Target, an antibiotic biosynthesis monooxygenase from Alphaproteobacteria (possibly one domain of it): MTHMGLFVRLDAKPGKEAALEKFLKDALPLAQAETGTPVWYAVKFGPSSFAIFDAFQNDGDRTAHLNGPIAAALMQNADELLATPPVIERWDVLAVK

Starting design, an 85-residue helical minibinder: MSTKELKKLVIILFQIVSELLQLLAKPGTSKKISEKLFKLAKIIIKIIKKIDKKKLPPLARQYYETKLEINKEDIEKIYEEKLKQ

Structure prediction before any mutation:
């Protein structure tokens, strides 16, 4: 059962919208390989507005994801793809189905 | 050190922190081993803090600084939870 998560807002640089969308889709195999990340969504709000929403069983699994290969790839590509710094929010589960 | 090498070093150091924290959080780890894992994680954080981040591109730098603060908080929280066991 998940108890906490991350919400990471990602706003594409003008002209990099398709590249950021592709980056997020290409991250799926990395997320699937993370046994400590049972919930992972890459979502699109608009042409240049995206987010990653994920959930974990404990703080250790959340930190492992934050320090993991998806986050590393984001750090390596941030200045090419993003207009602003990623906004990282930690959250706790209040209710889950 | 080049920007590419610096990014790679930062990535590796954060990965080491997460491995230490996963070991620290693992059930059955003795208090003696838990203290050593905690101290090692704190040492790695100090190394990360000493890296000259001004060589990093601006967005990578801000992301790195945000990650650093979250990791510092998680180290303390996970260790405190371990001590309550």
């Amino acid at each position: 059962m998940t108890h906490m998560g991350l919400f990471v807002r990602l706003d594409a640089k003008p002209g990099k919208e398709a590249a950021l969308e592709k980056f997020l889709k290409d991250a799926l195999p990395l997320a699937q390989a993370e046994t400590g990340t049972p919930v992972w969504y890459a979502v699109k709000f608009g042409p240049s507005s995206f987010a990653i929403f994920d959930a974990f069983q404990n703080d250790g699994d959340r930190t492992a994801h934050l320090n993991g290969p998806i986050a590393a790839a984001l750090m390596q590509n941030a200045d090419e793809l993003l207009a602003t710094p990623p906004v990282i929010e930690r959250w706790d589960v209040l209710a889950v189905k | 050190m080049s920007t590419k090498e610096l990014k790679k070093l930062v990535i590796i150091l954060f990965q080491i922190v997460s491995e230490l924290l996963q070991l620290l959080a693992k059930p059955g780890t003795s208090k003696k081993i838990s203290e050593k894992l905690f101290k090692l994680a704190k040492i790695i954080i100090k190394i990360i803090k000493k890296i000259d981040k001004k060589k990093l591109p601006p967005l990578a730098r801000q992301y790195y600084e945000t990650k650093l603060e979250i990791n510092k908080e998680d180290i303390e929280k996970i260790y405190e939870e371990k001590l309550k066991q």

The site covered a largely helical stretch of the target from Asp59 to Asp79, the loop from Leu82 to Pro86, and the strand residues Ile88 and Arg90. The binder met it with its first and third helices. All structures and binding effects here were model predictions, and experiments might show something different. Each variant was made from the running best, initially the starting design, and compared with it.

The first variant changed Pro58 to Ser and Gln62 to Lys, both in the binder's third helix. Pro58 had grazed the target's Asp79, and Gln62 had rested on its Pro85. Under these substitutions, predicted affinity went down. The new residues kept the same partners, but binder Val10 lost the target's Met75. Neither substitution could be blamed separately.

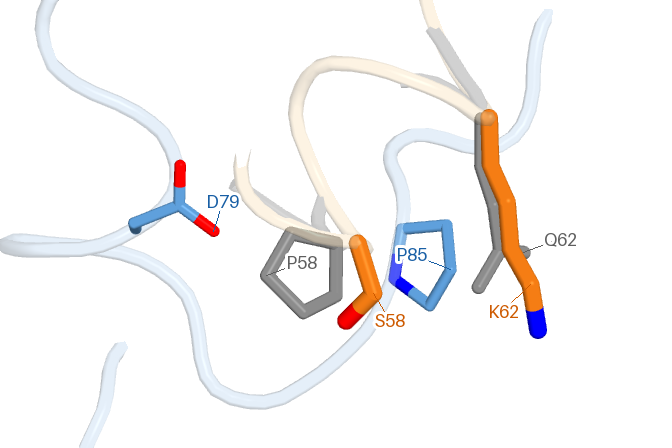
Pro58 to Ser and Gln62 to Lys beside target Asp79 and Pro85, with old side chains in gray, new ones in orange and target residues in blue. Throughout, dashed lines are the polar contacts of just the one model drawn; a bond that most other predictions lack is treated as absent in the text.

Next, Gln62, the binder's contact with target Pro85, became Tyr. This probably impaired binding, according to the model. The ring spread over the target's Pro85, Pro86 and Val87, so covering more surface was not enough. The contacts did not explain the loss.

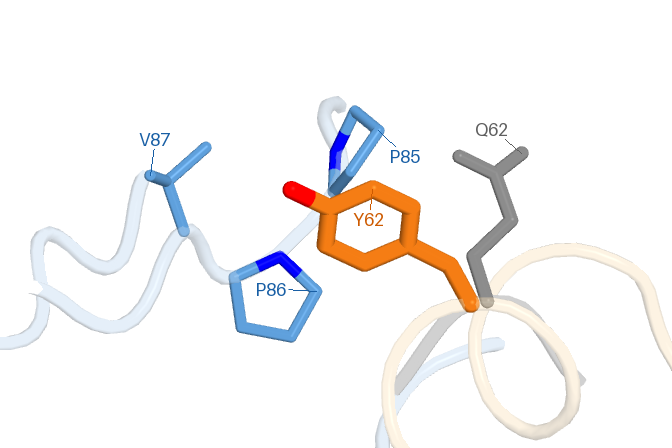
Gln62 to Tyr with target Pro85, Pro86 and Val87.

Tyr63, in the third helix, was changed to Trp. It had sat in a hydrophobic patch formed by the target's Ala71, Leu74, Met75, Pro86 and Ile88. This variant was expected to bind more weakly than the running best. Trp kept those partners, reached the target's Val8 and hydrogen-bonded to its Ala71 backbone, but binder Ile70 lost target Ile88. The larger ring may have crowded the patch.

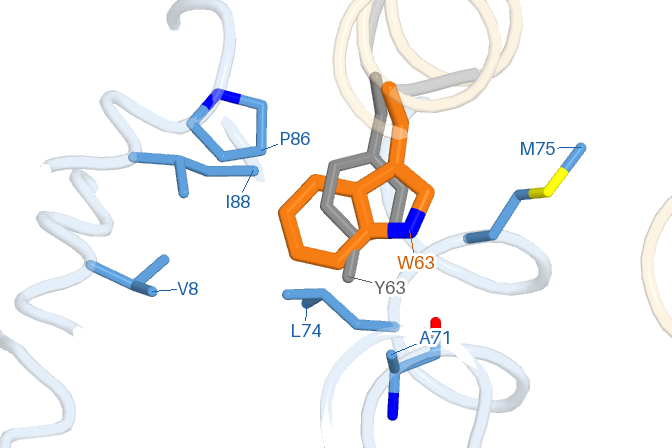
Tyr63 to Trp among target Val8, Ala71, Leu74, Met75, Pro86 and Ile88.

In the first helix, Ser18, which lay against the target's Ala64 and Asn67, became Tyr. Modelled affinity fell sharply, and the binder could no longer be placed with confidence. Where two helices approach this closely, there was probably no room for an aromatic ring.

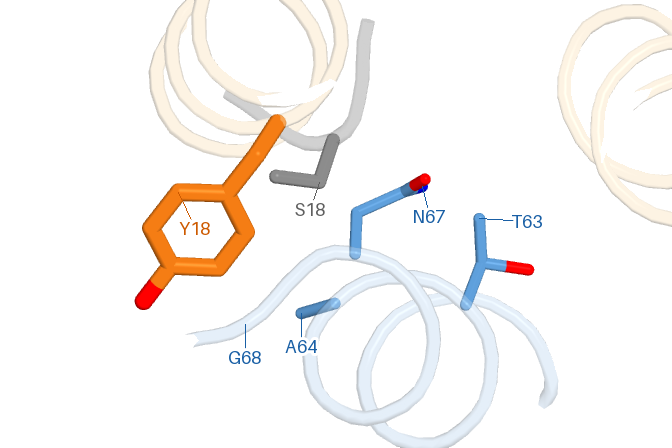
Ser18 to Tyr near target Thr63, Ala64, Asn67 and Gly68.

Another variant paired Gln15 to Lys, in the first helix, with Gln62 to Leu. Gln15 had only brushed the target's Asn67, while Gln62 lay on its Pro85. The pair was predicted to impair binding severely. No reliable complex emerged to show why, although every replacement of Gln62 had now come with a loss.

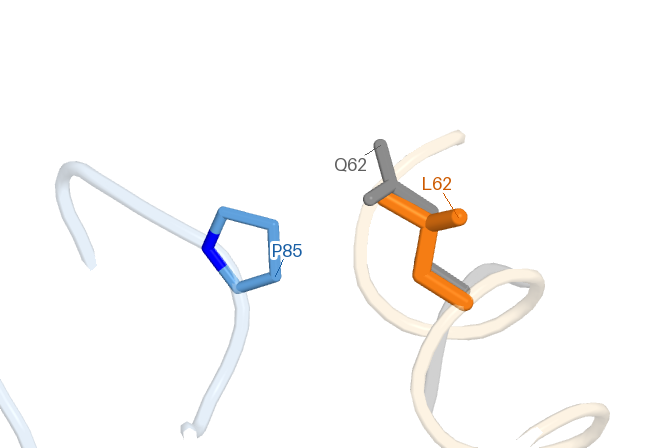
Gln62 to Leu beside target Pro85.

Phe14 in the first helix and Lys67 in the third were both changed to Tyr. Phe14 had lain against the target's Asn67 and hydrogen-bonded to it through its own backbone. Lys67 had touched the target's Leu66 and bonded to that residue's backbone. The variant was expected to show weaker binding than the running best. Tyr67 kept the Leu66 contacts and added target Met75, while Tyr14 left Asn67 for that same methionine. Binder Lys7 gained a salt bridge to target Asp79, but Val10, Ile11 and Ser18 each lost a contact, suggesting that the first helix sat less snugly.

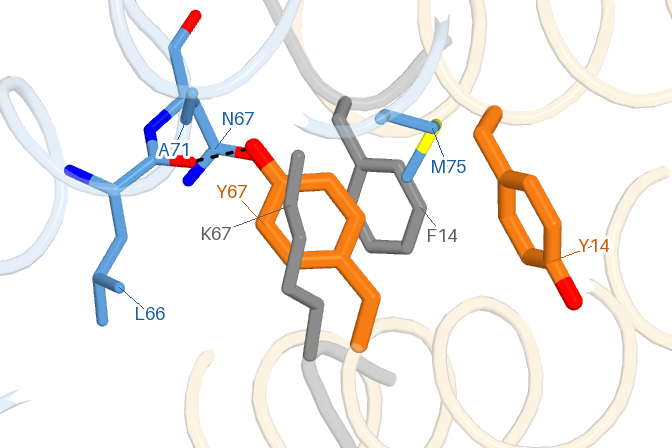
Phe14 to Tyr and Lys67 to Tyr with target Leu66, Asn67, Ala71 and Met75.

Pro58, at the start of the third helix and scarcely touching target Asp79, was then changed to Lys alone. Predicted affinity dropped steeply. The Lys58 backbone hydrogen-bonded to Asp79, which proline cannot do because it lacks an amide hydrogen. However, binder Phe14 lost its bond to target Asn67, and Val10 and Ser18 lost packing. In this design, the new bond may have come at the expense of the first helix's fit.

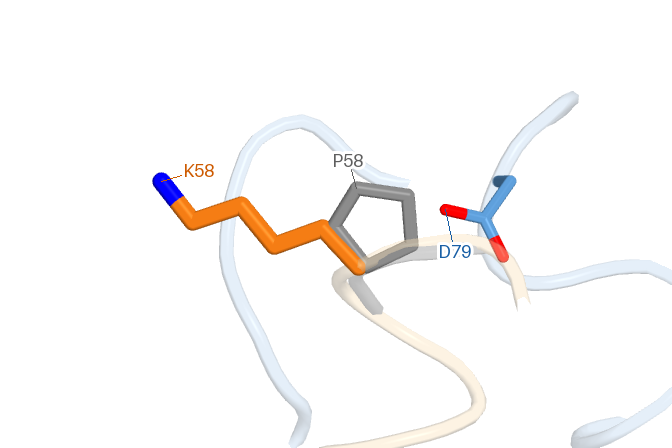
Pro58 to Lys beside target Asp79.

Gln15 to Lys, at the fringe of the target's Asn67, was next combined with Asp74 to Thr in the third helix. Asp74 had formed a hydrogen bond with the target's Thr63 and a salt bridge with its Arg90, but lay close to its Asp59. The pair probably improved binding, by the model's estimate, and became the running best. Thr74 gave up both bonds and settled against Asp59, Lys15 remained peripheral, and binder Gln22 left target Ala64. Relief of repulsion between the two aspartates was a plausible reason, though neither substitution was tested alone.

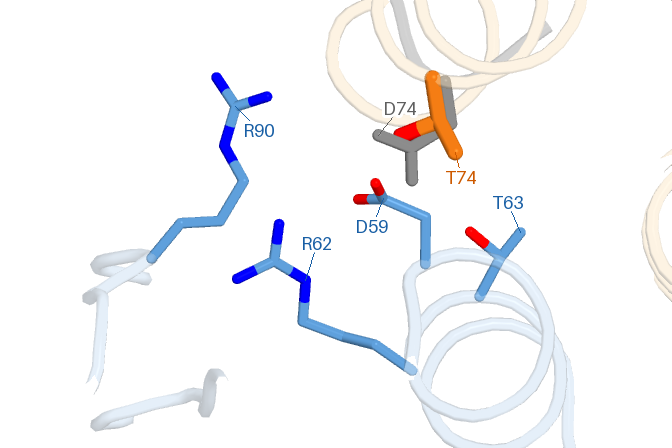
Asp74 to Thr with target Asp59, Arg62, Thr63 and Arg90.

On that new design, Phe14 became Leu and Pro58 became Ile. They had respectively lain against the target's Asn67 and skimmed its Asp79. This variant was predicted to bind far more weakly than the running best. The Ile58 backbone bonded to Asp79, but Leu14 hardly reached the target's Asn67 or Met75. Binder Tyr64 picked up Met75 as Val10 and Ile11 lost it. Either substitution could have loosened the first helix.

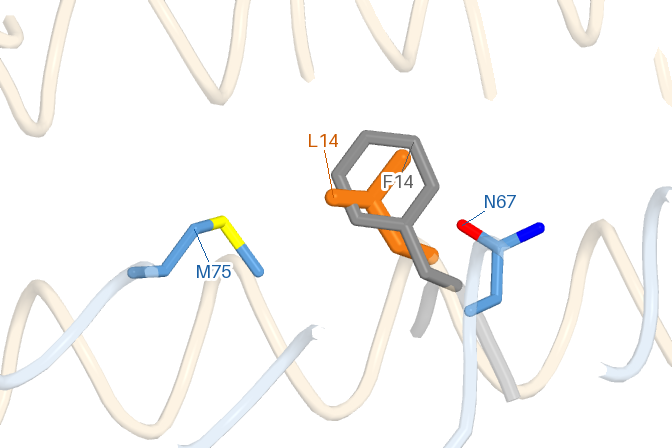
Phe14 to Leu near target Asn67 and Met75.

Lys7 to Asp and Leu21 to Tyr altered opposite ends of the first helix. Lys7 had hydrogen-bonded to the target's Gln76 backbone, and Leu21 had rested on its Thr63. Computed affinity went down. Tyr21 kept Thr63, and binder Thr74 gained a hydrogen bond to it. Asp7 barely reached Gln76, however, and binder Val10 and Ile11 lost packing nearby. A short carboxylate cannot replace lysine as a donor to a backbone carbonyl, which may have been part of the cost.

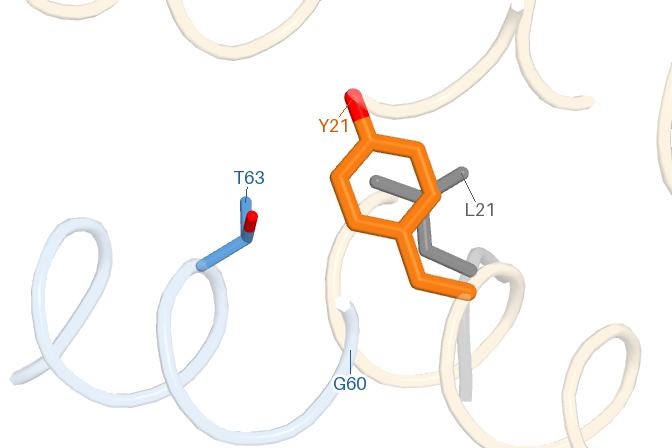
Leu21 to Tyr beside target Gly60 and Thr63.

In the third helix, Thr66 and Ile70 both became Val. Thr66 had touched the target's Ile88, and Ile70 its Leu66, Ile88 and Arg90. The pair was predicted to damage binding heavily. Conservative as both substitutions looked, they left no trustworthy binding position, and the cause remained unclear.

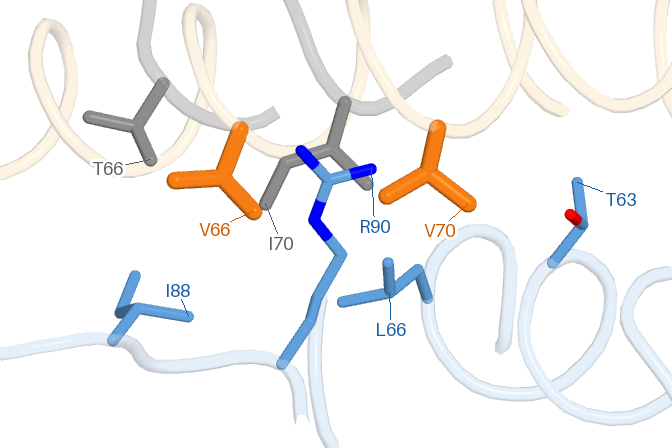
Thr66 to Val and Ile70 to Val with target Thr63, Leu66, Ile88 and Arg90.

Phe14, the binder's ring against target Asn67, was changed to Asn alone. The variant was expected to show much weaker binding than the running best, and its placement on the target was uncertain. A small polar group probably could not supply the packing that the phenyl ring had provided.

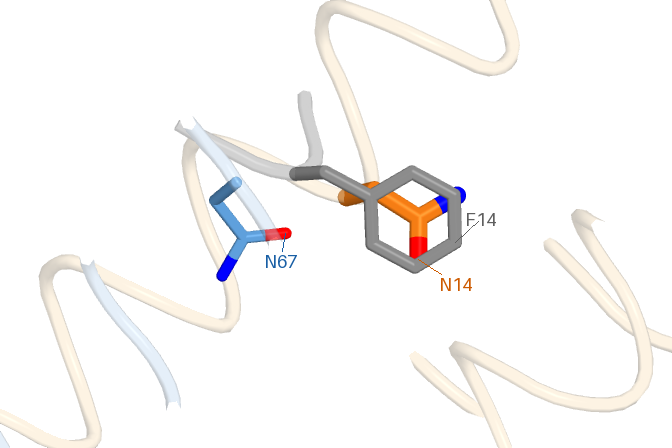
Phe14 to Asn beside target Asn67.

Leu59, early in the third helix, became Asn. It had nestled against the target's Ala78, Asp79, Leu82, Thr84 and Pro85, with its own backbone bonded to Asp79. Predicted affinity went up, and the variant became the running best. Asn59 kept most of these contacts and added hydrogen bonds to the backbones of Ala78 and Leu82, although binder Ile11 lost target Met75. Where the target's helix gave way to a loop, the exposed backbone probably suited an amide better than a hydrocarbon.

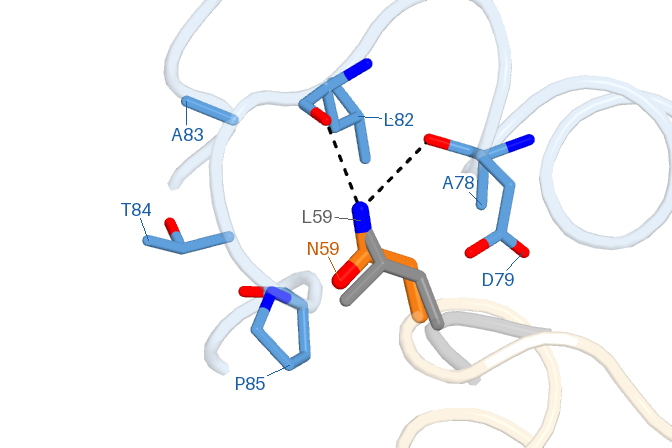
Leu59 to Asn with target Ala78, Asp79, Leu82, Ala83, Thr84 and Pro85.

The new Asn59, bonded to the target's Ala78, Asp79 and Leu82, was then changed to Gly. In the model, this probably impaired binding. Gly59 made only glancing contact with target Pro85, and the binder shifted. Its Lys7 traded the bond to target Gln76 for a salt bridge with Asp79, and its Ser18 left target Thr63 and Ala64. The Asn side chain had apparently helped to locate the whole binder.

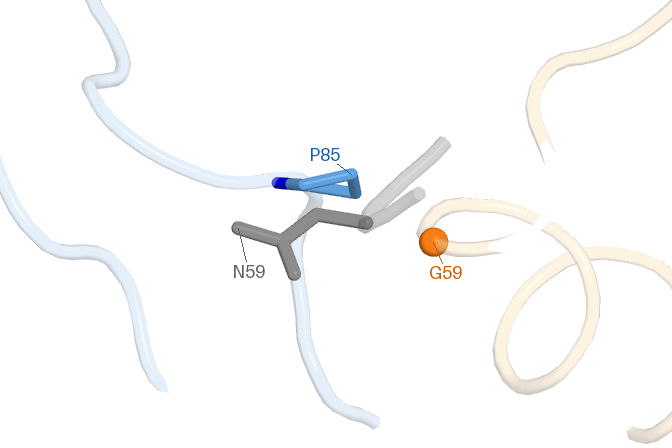
Asn59 to Gly near target Pro85, with the old binder laid onto the new pose.

Pro58, still at the margin of target Asp79, was again changed to Lys, now with Lys15, Asn59 and Thr74 in place. The variant was predicted to bind on par with the running best and was not kept. The backbone bond to Asp79 formed again, this time without losses elsewhere. The cost of replacing Pro58 thus seemed to depend on context, with neighboring Asn59 perhaps steadying the interface.

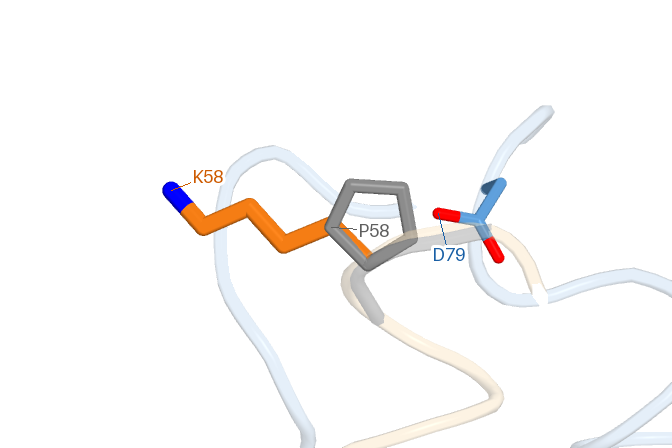
Pro58 to Lys next to target Asp79.

Phe14 to Thr was paired with Lys67 to Leu. The old residues had touched and hydrogen-bonded to the target's Asn67 and Leu66, respectively. Under these substitutions, modelled affinity fell a long way. Both new residues kept the packing but lost the bonds, and binder Lys7, Val10 and Ile11 each lost a contact. Losing the ring probably contributed, given the result for Asn14, but Leu67 also lacked lysine's hydrogen-bond donor.

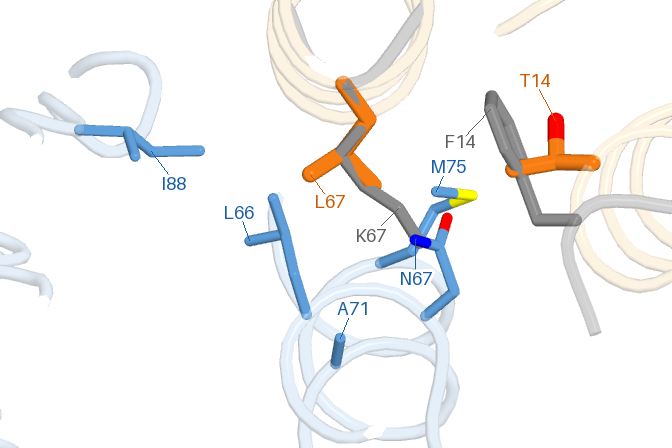
Phe14 to Thr and Lys67 to Leu with target Leu66, Asn67, Ala71, Met75 and Ile88.

Tyr63, in the patch of target Ala71, Leu74, Met75, Pro86 and Ile88, became Met. This was predicted to improve binding and was carried forward as the running best. Met63 touched only Leu74, Met75 and Pro86, while binder Asn59 lost target Thr84 and binder Ile70 lost target Ile88. Since Trp had also cost the Ile88 contact, that loss could not explain both results. A slim, flexible side chain may simply have fitted the patch with less strain than either ring.

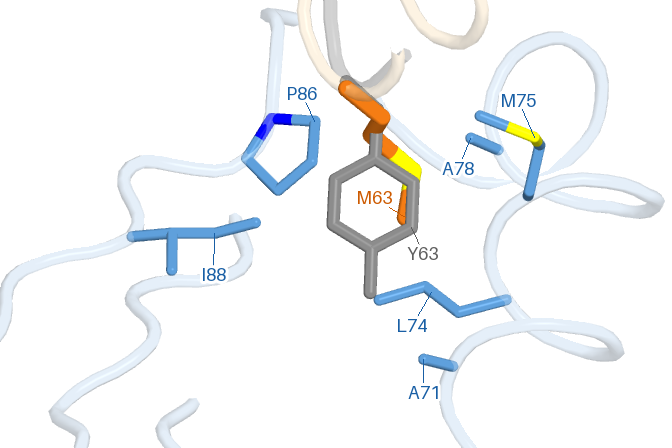
Tyr63 to Met among target Ala71, Leu74, Met75, Ala78, Pro86 and Ile88.

In the first helix, Ile11 became Leu and Leu21 became Trp. Ile11 had contacted the target's Ala72 and Gln76, and Leu21 its Thr63. The variant was expected to bind much more weakly than the running best. Leu11 added target Met75, and Trp21 added target Gly60 and Ala64, but binder Phe14 lost all contact with target Asn67. The bulky Trp may have levered the helix away, though its effect was not separated from that of Leu11.

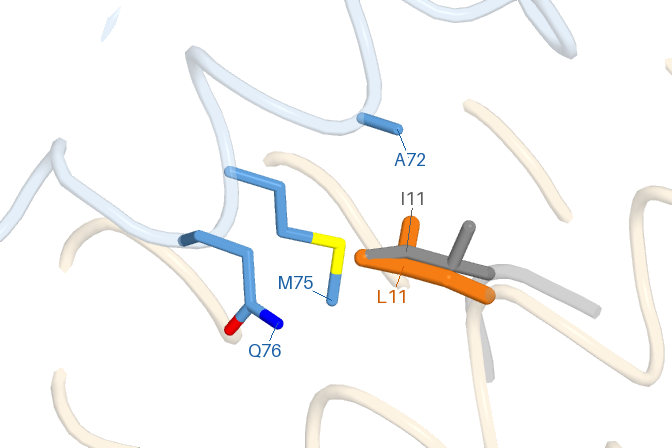
Ile11 to Leu with target Ala72, Met75 and Gln76.

Ile70 and Ile78, in the third helix, were both shortened to Val. Ile70 had lain against the target's Leu66 and Arg90, and Ile78 against its Asp59. Predicted affinity held about steady, and the running best stayed. Val70 kept both partners, while Val78 made no lasting contact. The binder's third helix gained packing elsewhere as its first lost some. This hinted that Thr66 to Val had caused the earlier loss alongside Val70, although the backgrounds differed.

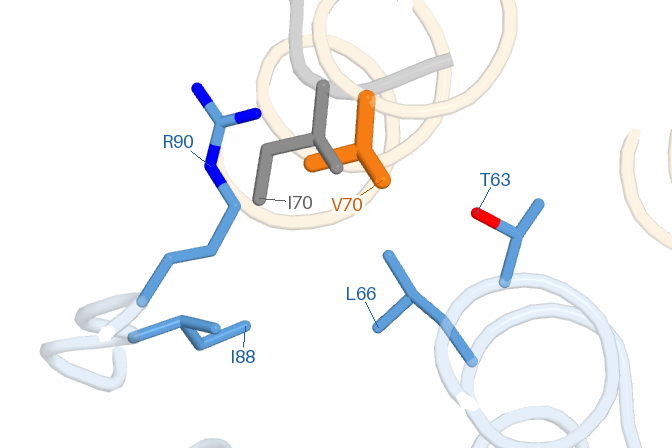
Ile70 to Val with target Thr63, Leu66, Ile88 and Arg90.

The best design overall carried Gln15 to Lys, Leu59 to Asn, Tyr63 to Met and Asp74 to Thr. Its interface was modelled with confidence, and it was predicted to bind far better than the starting design.

Final design: MSTKELKKLVIILFKIVSELLQLLAKPGTSKKISEKLFKLAKIIIKIIKKIDKKKLPPNARQMYETKLEINKETIEKIYEEKLKQ

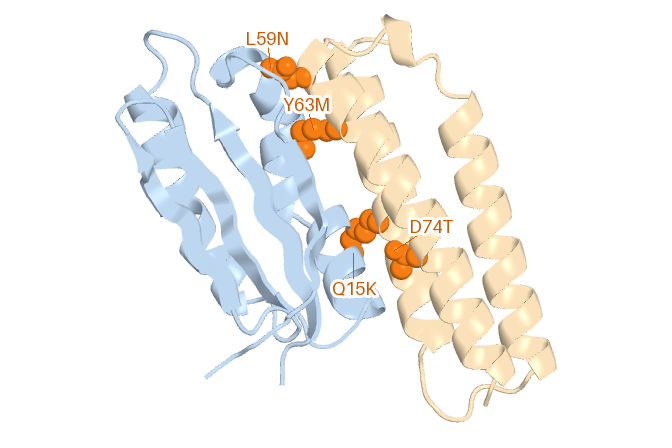
The final complex, with the target in pale blue, the binder in pale orange and side chains that differ from the start as orange spheres.

On the binder's third helix, the predictions favored Asn at 59 to bond with the target's Ala78 and Leu82 backbones, and flexible, hydrophobic Met at 63 against its Leu74, Met75 and Pro86. Neutral Thr at 74, beside target Asp59, was favored in combination with Lys15. On the first helix, they favored Phe at 14 against target Asn67 and a small residue at 18. They also supported keeping Gln62 and, on evidence from paired substitutions only, Lys7, Leu21, Thr66 and Lys67.

The choices to avoid were Trp at 63, Tyr at 18 or 62, Gly at 59, and probably large rings at 21 or an acid facing target Asp59. Replacing Pro58 brought no predicted gain. Extra contacts alone were a poor guide, since this target appeared to prefer side chains that met its local chemistry while leaving both binder helices seated.